Q: The target is a DUF3303 domain-containing protein from Geodermatophilus obscurus.

Target sequence: MEYVALLKFRPSLSPQERDAALMRRASWRYPDGVEVATEYWPLSAEYQVVTAVSADSFAPIMEIVFEWNDVFDISVFPAVSAEEGLRVGPEVFGRLPRMQQPAG

Starting minibinder sequence: STPEEIKERLRAFFLKNIAEEEKNIPAQQAEIDYAEREAKKQGLEKDPKAQAYIKFLKKQLSILKTYLSDLRENLALVES

This is the structural model for those sequences.
Amino acid sequence: MEYVALLKFRPSLSPQERDAALMRRASWRYPDGVEVATEYWPLSAEYQVVTAVSADSFAPIMEIVFEWNDVFDISVFPAVSAEEGLRVGPEVFGRLPRMQQPAG
Amino acid sequence: STPEEIKERLRAFFLKNIAEEEKNIPAQQAEIDYAEREAKKQGLEKDPKAQAYIKFLKKQLSILKTYLSDLRENLALVES
């Protein structure tokens, strides 16, 4: 299953704790069973890490959450690839793309 | 972090992500319903591309339900 994770520094972190998190990331590796598609550090106040990963079971995803939940408020979503969606979707109903969002 | 702090953060993670998925499931069902209505409206109910697209939307719903089940099972372990 494919996942997208959004990580936001907890507001309680001091600058020193943020620096320590950077040092921890530098020596940390994703768990066995996790395939990393991408990881970006957005230039944003809202999120400090965005990562896309896949795994055959939920356990290695929970290992990531367990290791980083002290520093980040973490959201994890299951995902499908744009490649698969574009292969099956965009021309079916004469341009009925997923990009039309329902009213909020 | 104390064991109680770790447990509370995990519980908060699960509750937040469960709530998100509980919103996402009916939203995905609405996308399926819309796609089925459009297929019927355009006479495409038996069109292989329309069937493949609707099958893909249903696969997404199954993924959401599986993930919600995983979250609930892990929340139960944290609370045990």

A: All structures and outcomes here are computer predictions, with nothing measured in a laboratory.

Q: What does R9V+F13M do? In the binder's first helix, Arg9 lies against the target's Arg10, Asn69 and Asp70 and hydrogen-bonds to Asn69 through the backbone, while Phe13 rests on the target's Val65, Ile74 and Val76.

A: This variant is predicted to bind far more weakly than the starting design, which remains the reference. Val9 only grazes the target's Asn69, and Met13 reaches just Val65. The binder's Lys16 also loses its salt bridge and hydrogen bonds. The slimmer side chains probably leave this stretch of helix poorly seated, though their effects cannot be separated.

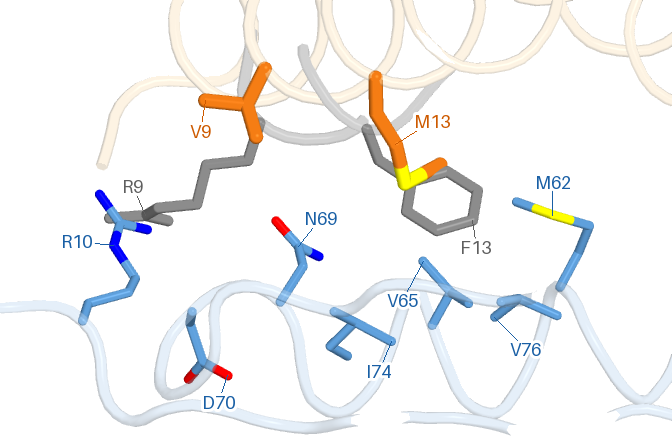
R9V+F13M near the target's Arg10, Val65, Asn69, Ile74 and Val76, with old side chains gray, new ones orange and target residues blue. Only one of the repeated predictions is pictured each time, with dashes for its possible hydrogen bonds; the text counts only contacts that most of the models share.

Q: What about Q42R? Gln42, late in the binder's first helix, touches the target's Phe93.

A: Predicted binding is about the same, so the reference stays. Arg42 meets the target's Pro97 instead. The binder's Glu38, Ala39 and Leu44 lose Phe93, while its Leu44 and Asp47 pick up the target's Arg95, Asp47 through a salt bridge. This target loop seems to trade one set of contacts for a comparable one.

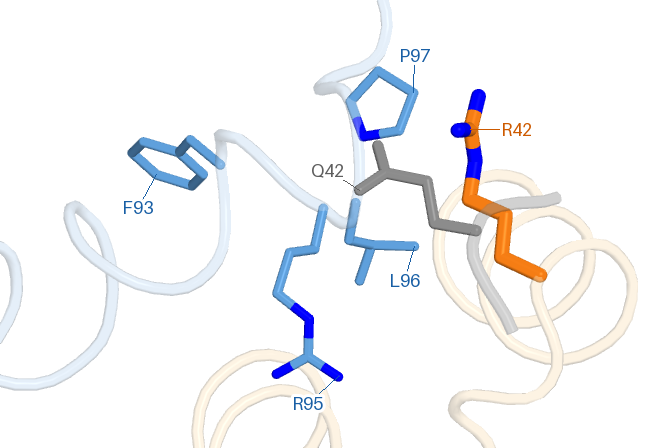
Q42R beside the target's Phe93, Arg95, Leu96 and Pro97.

Q: And E20I, where the binder's first-helix Glu20 leans on the target's Phe77?

A: It makes little difference to predicted binding and is not kept. Ile20 touches the same ring, and the binder's Phe13 adds the target's Met62. Glutamate's carbon stem may already supply what this contact needs.

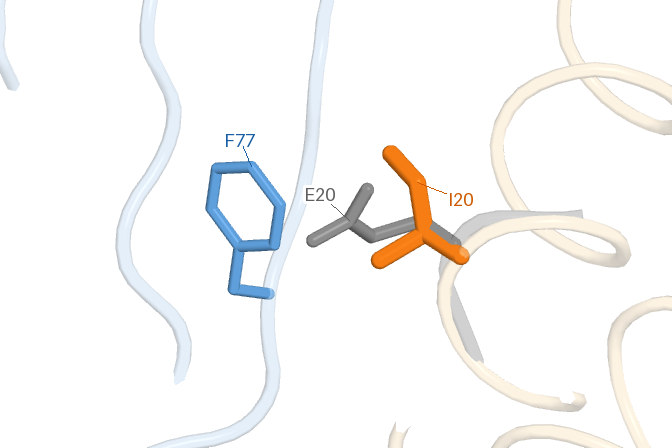
E20I next to the target's Phe77.

Q: How does R9F+Y67I fare? The binder's Arg9 adjoins the target's Arg10, Asn69 and Asp70. Its Tyr67, in the second helix, sits among the target's Tyr3, Phe58, Val76 and Pro78 and hydrogen-bonds to the Val76 backbone.

A: The pair is predicted to impair binding severely and is dropped. The variant cannot be placed reliably on the target, so its contacts are unknown. Isoleucine lacks tyrosine's ring and hydroxyl, and phenylalanine lacks arginine's polar tip; either loss could matter.

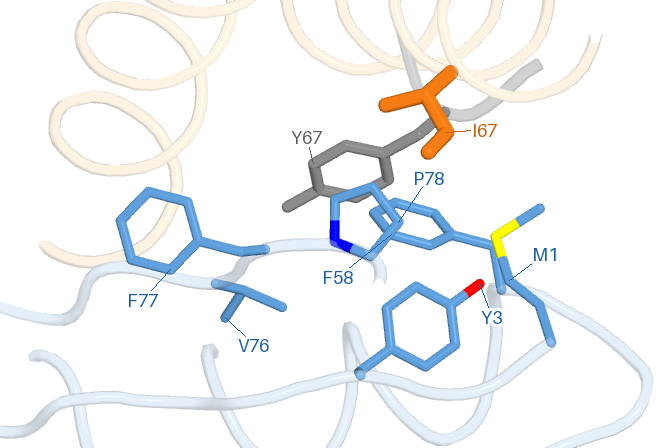
Y67I, with the variant overlaid on the reference pose, near the target's Tyr3, Phe58, Val76 and Pro78.

Q: What happens with Y34I? The binder's Tyr34, in the first helix, has no consistent partner on the target.

A: Binding is predicted to be essentially unchanged, and the reference stands. Ile34 finds no lasting partner either, although the binder's Phe13 again gains the target's Met62. Position 34 appears peripheral.

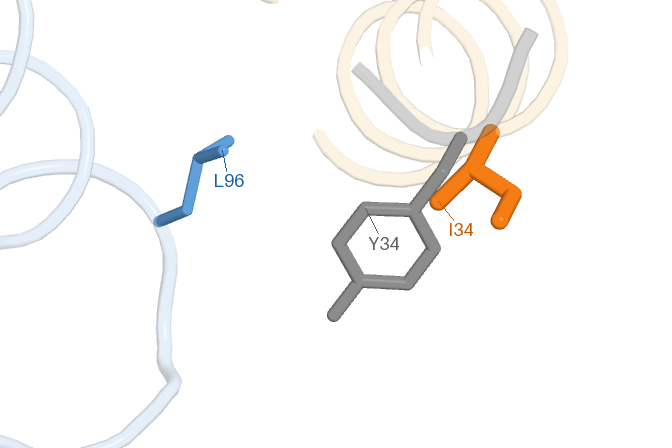
Y34I with the target's Leu96.

Q: What does K16R do? Lys16, in the binder's first helix, forms a salt bridge with the target's Asp73 and hydrogen bonds with Ser75 and the Ile74 backbone.

A: The variant is predicted to bind worse, so lysine stays. Arg16 keeps only the bond to the target's Ile74. Although the charge is the same, lysine's compact amino group probably fits among these strand residues in a way that arginine's broad, flat tip cannot.

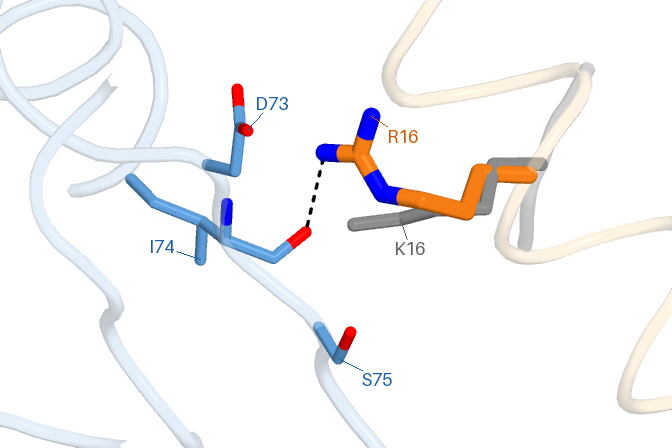
K16R facing the target's Asp73, Ile74 and Ser75.

Q: And Q60M? The binder's Gln60, in the second helix, lies against the target's Val80.

A: Predicted binding holds about level, and Gln60 remains. Met60 keeps the Val80 contact, and the binder's Tyr34 now touches the target's Arg98. A greasier side chain of similar length apparently adds little here.

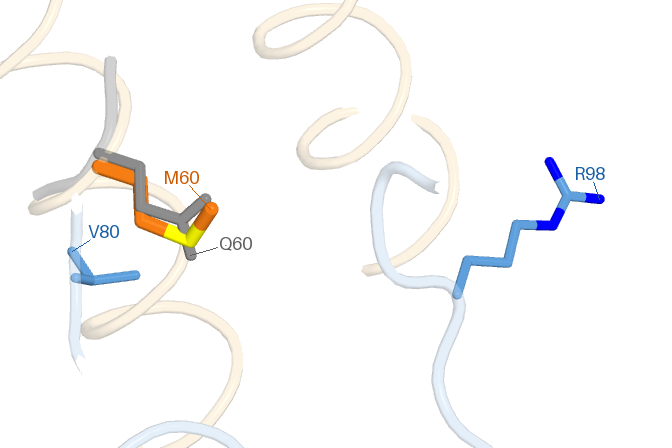
Q60M with the target's Val80 and Arg98.

Q: What about Y67V, replacing the binder tyrosine that contacts the target's Tyr3, Phe58, Val76 and Pro78?

A: It is predicted to bind more weakly and is set aside. Val67 reaches only Pro78, and the hydrogen bond to the target's Val76 is gone. The binder's Thr66 and Asn74 lose their contacts too, and new ones from its Glu21, Ala35 and Leu71 do not compensate. A short, branched side chain probably cannot fill this site, which would also fit the result with Ile67.

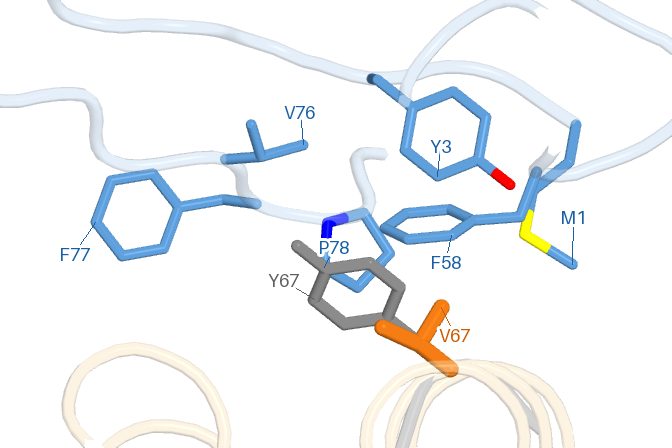
Y67V among the target's Tyr3, Phe58, Val76 and Pro78.

Q: How does L57A turn out? Leu57, in the binder's second helix, makes no persistent contact with the target.

A: No real change in binding is predicted, and the mutation is not adopted. Ala57 also stays clear of the target. The binder's Ala39, Gln42 and Leu44 let go of the target's Phe93 while its Tyr34 gains Arg98, suggesting again that these outlying contacts are exchangeable.

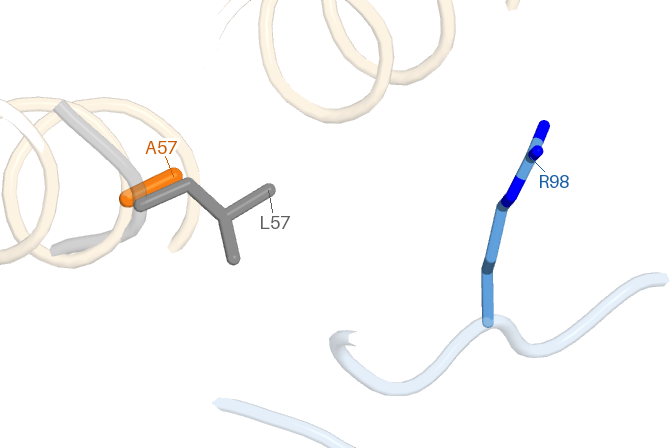
L57A with the target's Arg98.

Q: What does I63M do? The binder's Ile63, in the second helix, touches the target's Met1 and Pro78.

A: This mutation is predicted to improve binding, and the variant becomes the reference. Met63 keeps both partners and extends to the target's Val80, while the binder's Leu64 now meets Pro78. The longer, unbranched side chain probably follows this nonpolar surface more closely, and methionine also suits a helix better than isoleucine does.

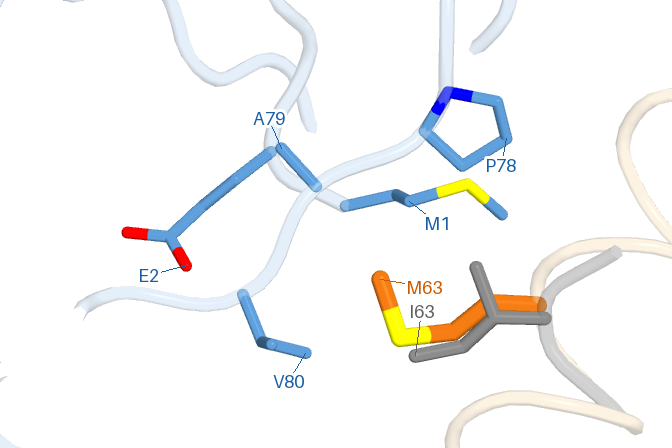
I63M beside the target's Met1, Pro78 and Val80.

Q: What about Q42N+M63I? In this reference, the binder's Gln42 touches the target's Phe93 and hydrogen-bonds to its backbone, and the binder's Met63 spans the target's Met1, Pro78 and Val80.

A: Together they are predicted to bind worse, so neither is kept. Ile63 loses the target's Val80, and Asn42 shifts to Pro97. The binder's Asn17 loses a hydrogen bond to the target's Ile74, while new contacts form with the target's Glu91 and Arg95. Undoing I63M could explain the decline, but the share due to Asn42 is unknown.

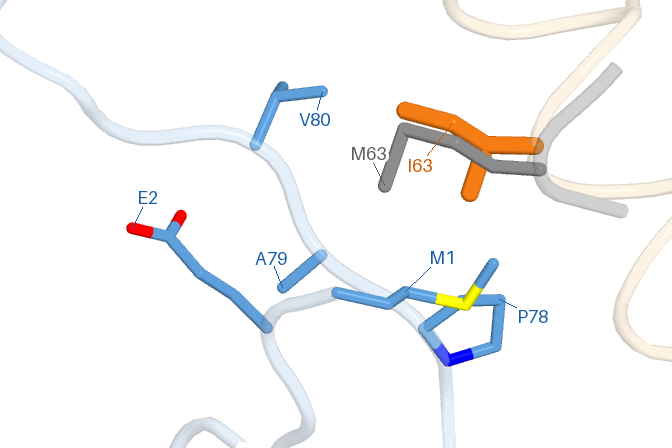
M63I near the target's Met1, Pro78 and Val80.

Q: And L10F+Q60H? The binder's Leu10, in the first helix, rests on the target's Phe66, and its Gln60 on the target's Val80.

A: The prediction is for weaker binding, and the reference is retained. Phe10 touches the target's Val65 as well as Phe66, and His60 keeps Val80, but the binder's Met63 loses the target's Pro78. One of the new rings may nudge the helices out of their close fit, though it is unclear which.

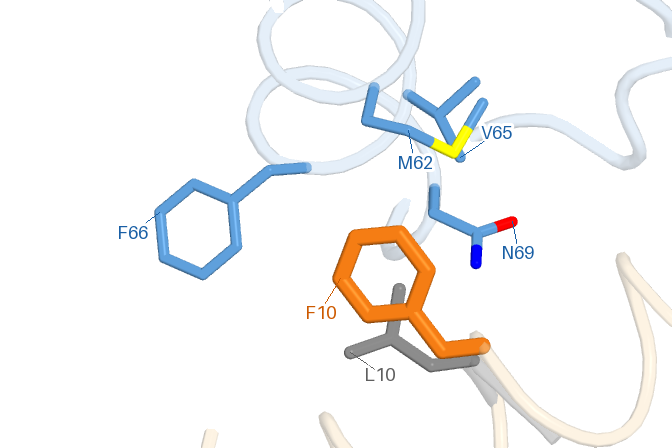
L10F beside the target's Val65 and Phe66.

Q: What happens with K16R+Q60K? The binder's Lys16 engages the target's Asp73, Ile74 and Ser75, and its Gln60 touches the target's Val80.

A: This combination is predicted to impair binding and is discarded. Arg16 again holds only the target's Ile74 backbone. Lys60 still reaches Val80, while the binder's Gln42 loses its packing against the target's Phe93. K16R alone is already predicted to weaken binding, so Lys60 need not be at fault.

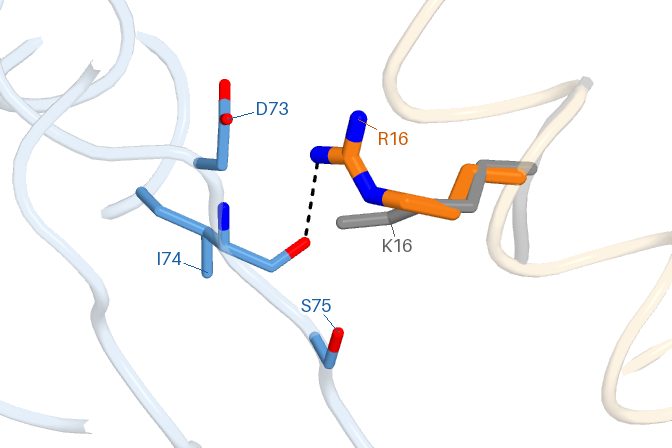
K16R with the target's Asp73, Ile74 and Ser75.

Q: How about A27Q+N74W? The binder's Ala27, in the first helix, has no regular target partner, and its Asn74, late in the second, touches the target's Phe58.

A: The variant is predicted to bind about as well as the reference, which stays. Gln27 remains unengaged. Trp74 spreads across the target's Phe58, Ala59, Met62 and Phe66, while the binder's Arg9 loses its packing against the target's Asn69. The contacts do not clearly explain why covering so much nonpolar surface brings no gain.

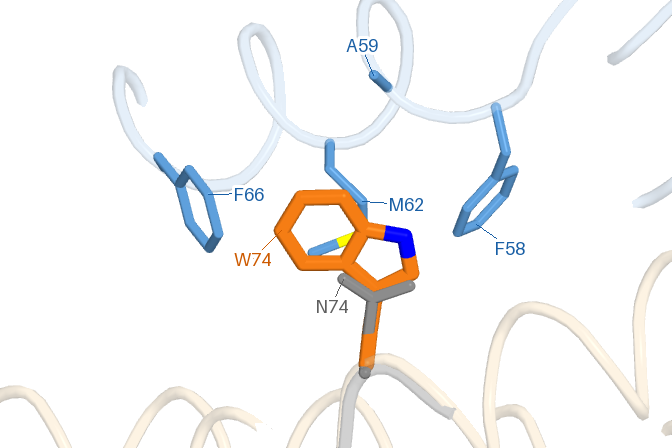
N74W against the target's Phe58, Ala59, Met62 and Phe66.

Q: What does Q42R do with Met63 in place? The binder's Gln42 here both touches and hydrogen-bonds to the target's Phe93.

A: Once more, predicted binding hardly moves, and the mutation is not kept. Arg42 lies along the target's Leu96 and Pro97. The binder's Glu38, Ala39 and Leu44 give up Phe93, while its Tyr34 and Leu44 find other residues in that part of the target. It looks like another even exchange.

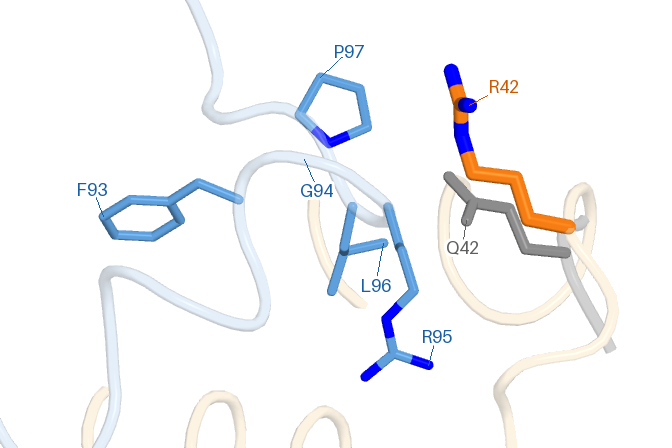
Q42R near the target's Phe93, Leu96 and Pro97.

Q: And F14R+E21H? In the binder's first helix, Phe14 sits against the target's Met62, and Glu21 only brushes the target's Phe77 and Pro78.

A: The variant is predicted to bind more weakly, leaving the reference unchanged. Arg14 scarcely reaches Met62, although His21 settles against Phe77 and Pro78 and the binder's Leu71 gains the target's Phe58. Putting a charge beside a nonpolar patch is a plausible cost, but neither mutation appears alone.

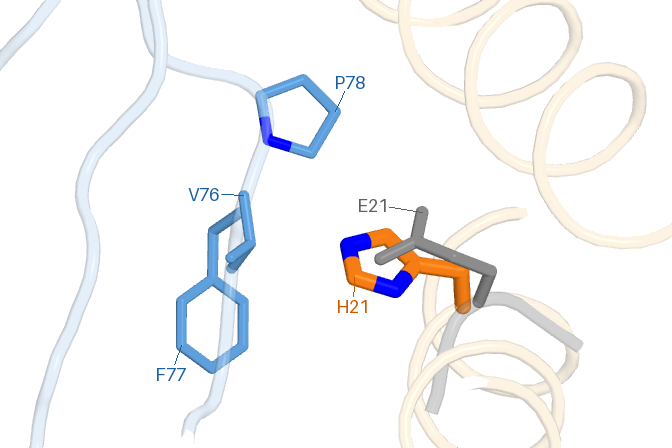
E21H beside the target's Phe77 and Pro78.

Q: What about E21M+Q42R? The binder's Glu21 skims the target's Phe77 and Pro78, and its Gln42 contacts the target's Phe93.

A: This variant is predicted to bind more tightly and becomes the reference. Met21 rests on the target's Pro78, and the binder's Met63 adds the target's Ala79. Arg42 has no stable partner, and the binder's Leu44 loses the target's Phe93. Since Q42R alone is neutral on the same reference, Met21 is the likely source of the gain, at least alongside Arg42. A flexible nonpolar chain probably suits the proline ring better than a charged one.

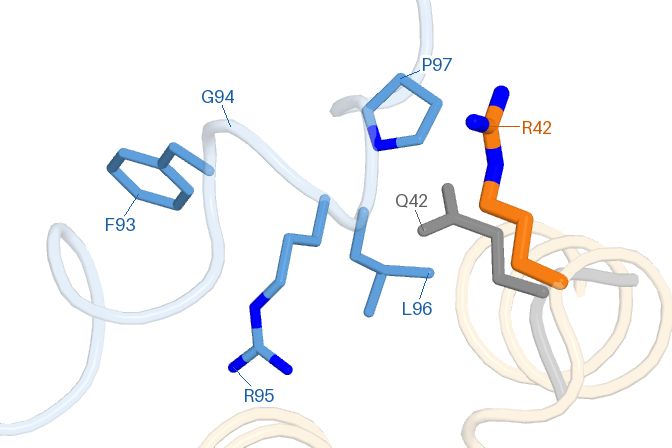
Q42R with the target's Phe93, Arg95, Leu96 and Pro97.

Q: Which design comes out best overall?

A: That last variant, which carries E21M+Q42R+I63M. It is predicted to bind better than the starting design, with a confidently modelled interface.

Its sequence: STPEEIKERLRAFFLKNIAEMEKNIPAQQAEIDYAEREAKKRGLEKDPKAQAYIKFLKKQLSMLKTYLSDLRENLALVES

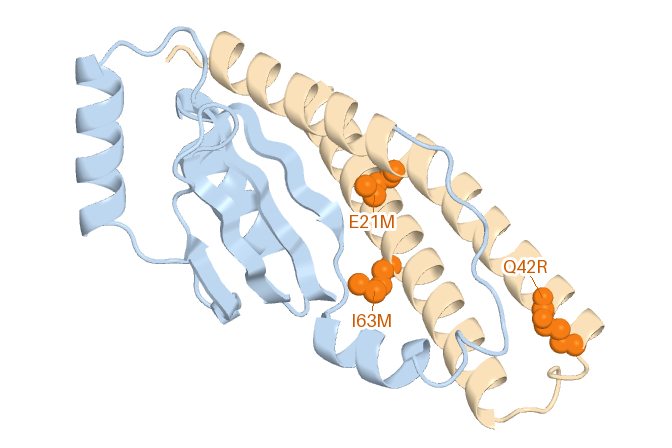
The whole complex, with the target pale blue, the binder pale orange and the side chains that differ from the start as orange spheres.

Q: What does this target want from a binder?

A: The predictions favor close nonpolar packing around the target's Pro78, with flexible methionines at binder positions 21 and 63. They also favor two precisely fitted binder residues along the target strand leading into Pro78: Lys16 for its polar bonds to Asp73, Ile74 and Ser75, and Tyr67 for its ring and its hydrogen bond to Val76.

The binder's Arg9, Phe13 and Phe14 look worth keeping, the rings covering the target's Met62, Val65, Ile74 and Val76, though the evidence comes only from paired mutations. The binder's Tyr53 and Phe56 cover more nonpolar surface and its Lys59 pairs with the target's Glu84, but these are untested.

The predictions argue against arginine at binder position 16, short branched residues at 67, a return to isoleucine at 63 and the L10F+Q60H pair. The swaps at positions 20, 27, 34, 57 and 74 bring no predicted gain, nor does Q42R or Q60M alone, so extra contact is not enough by itself. The predicted gains come from a closer fit around the target's Pro78 with the binder's Lys16 and Tyr67 left in place.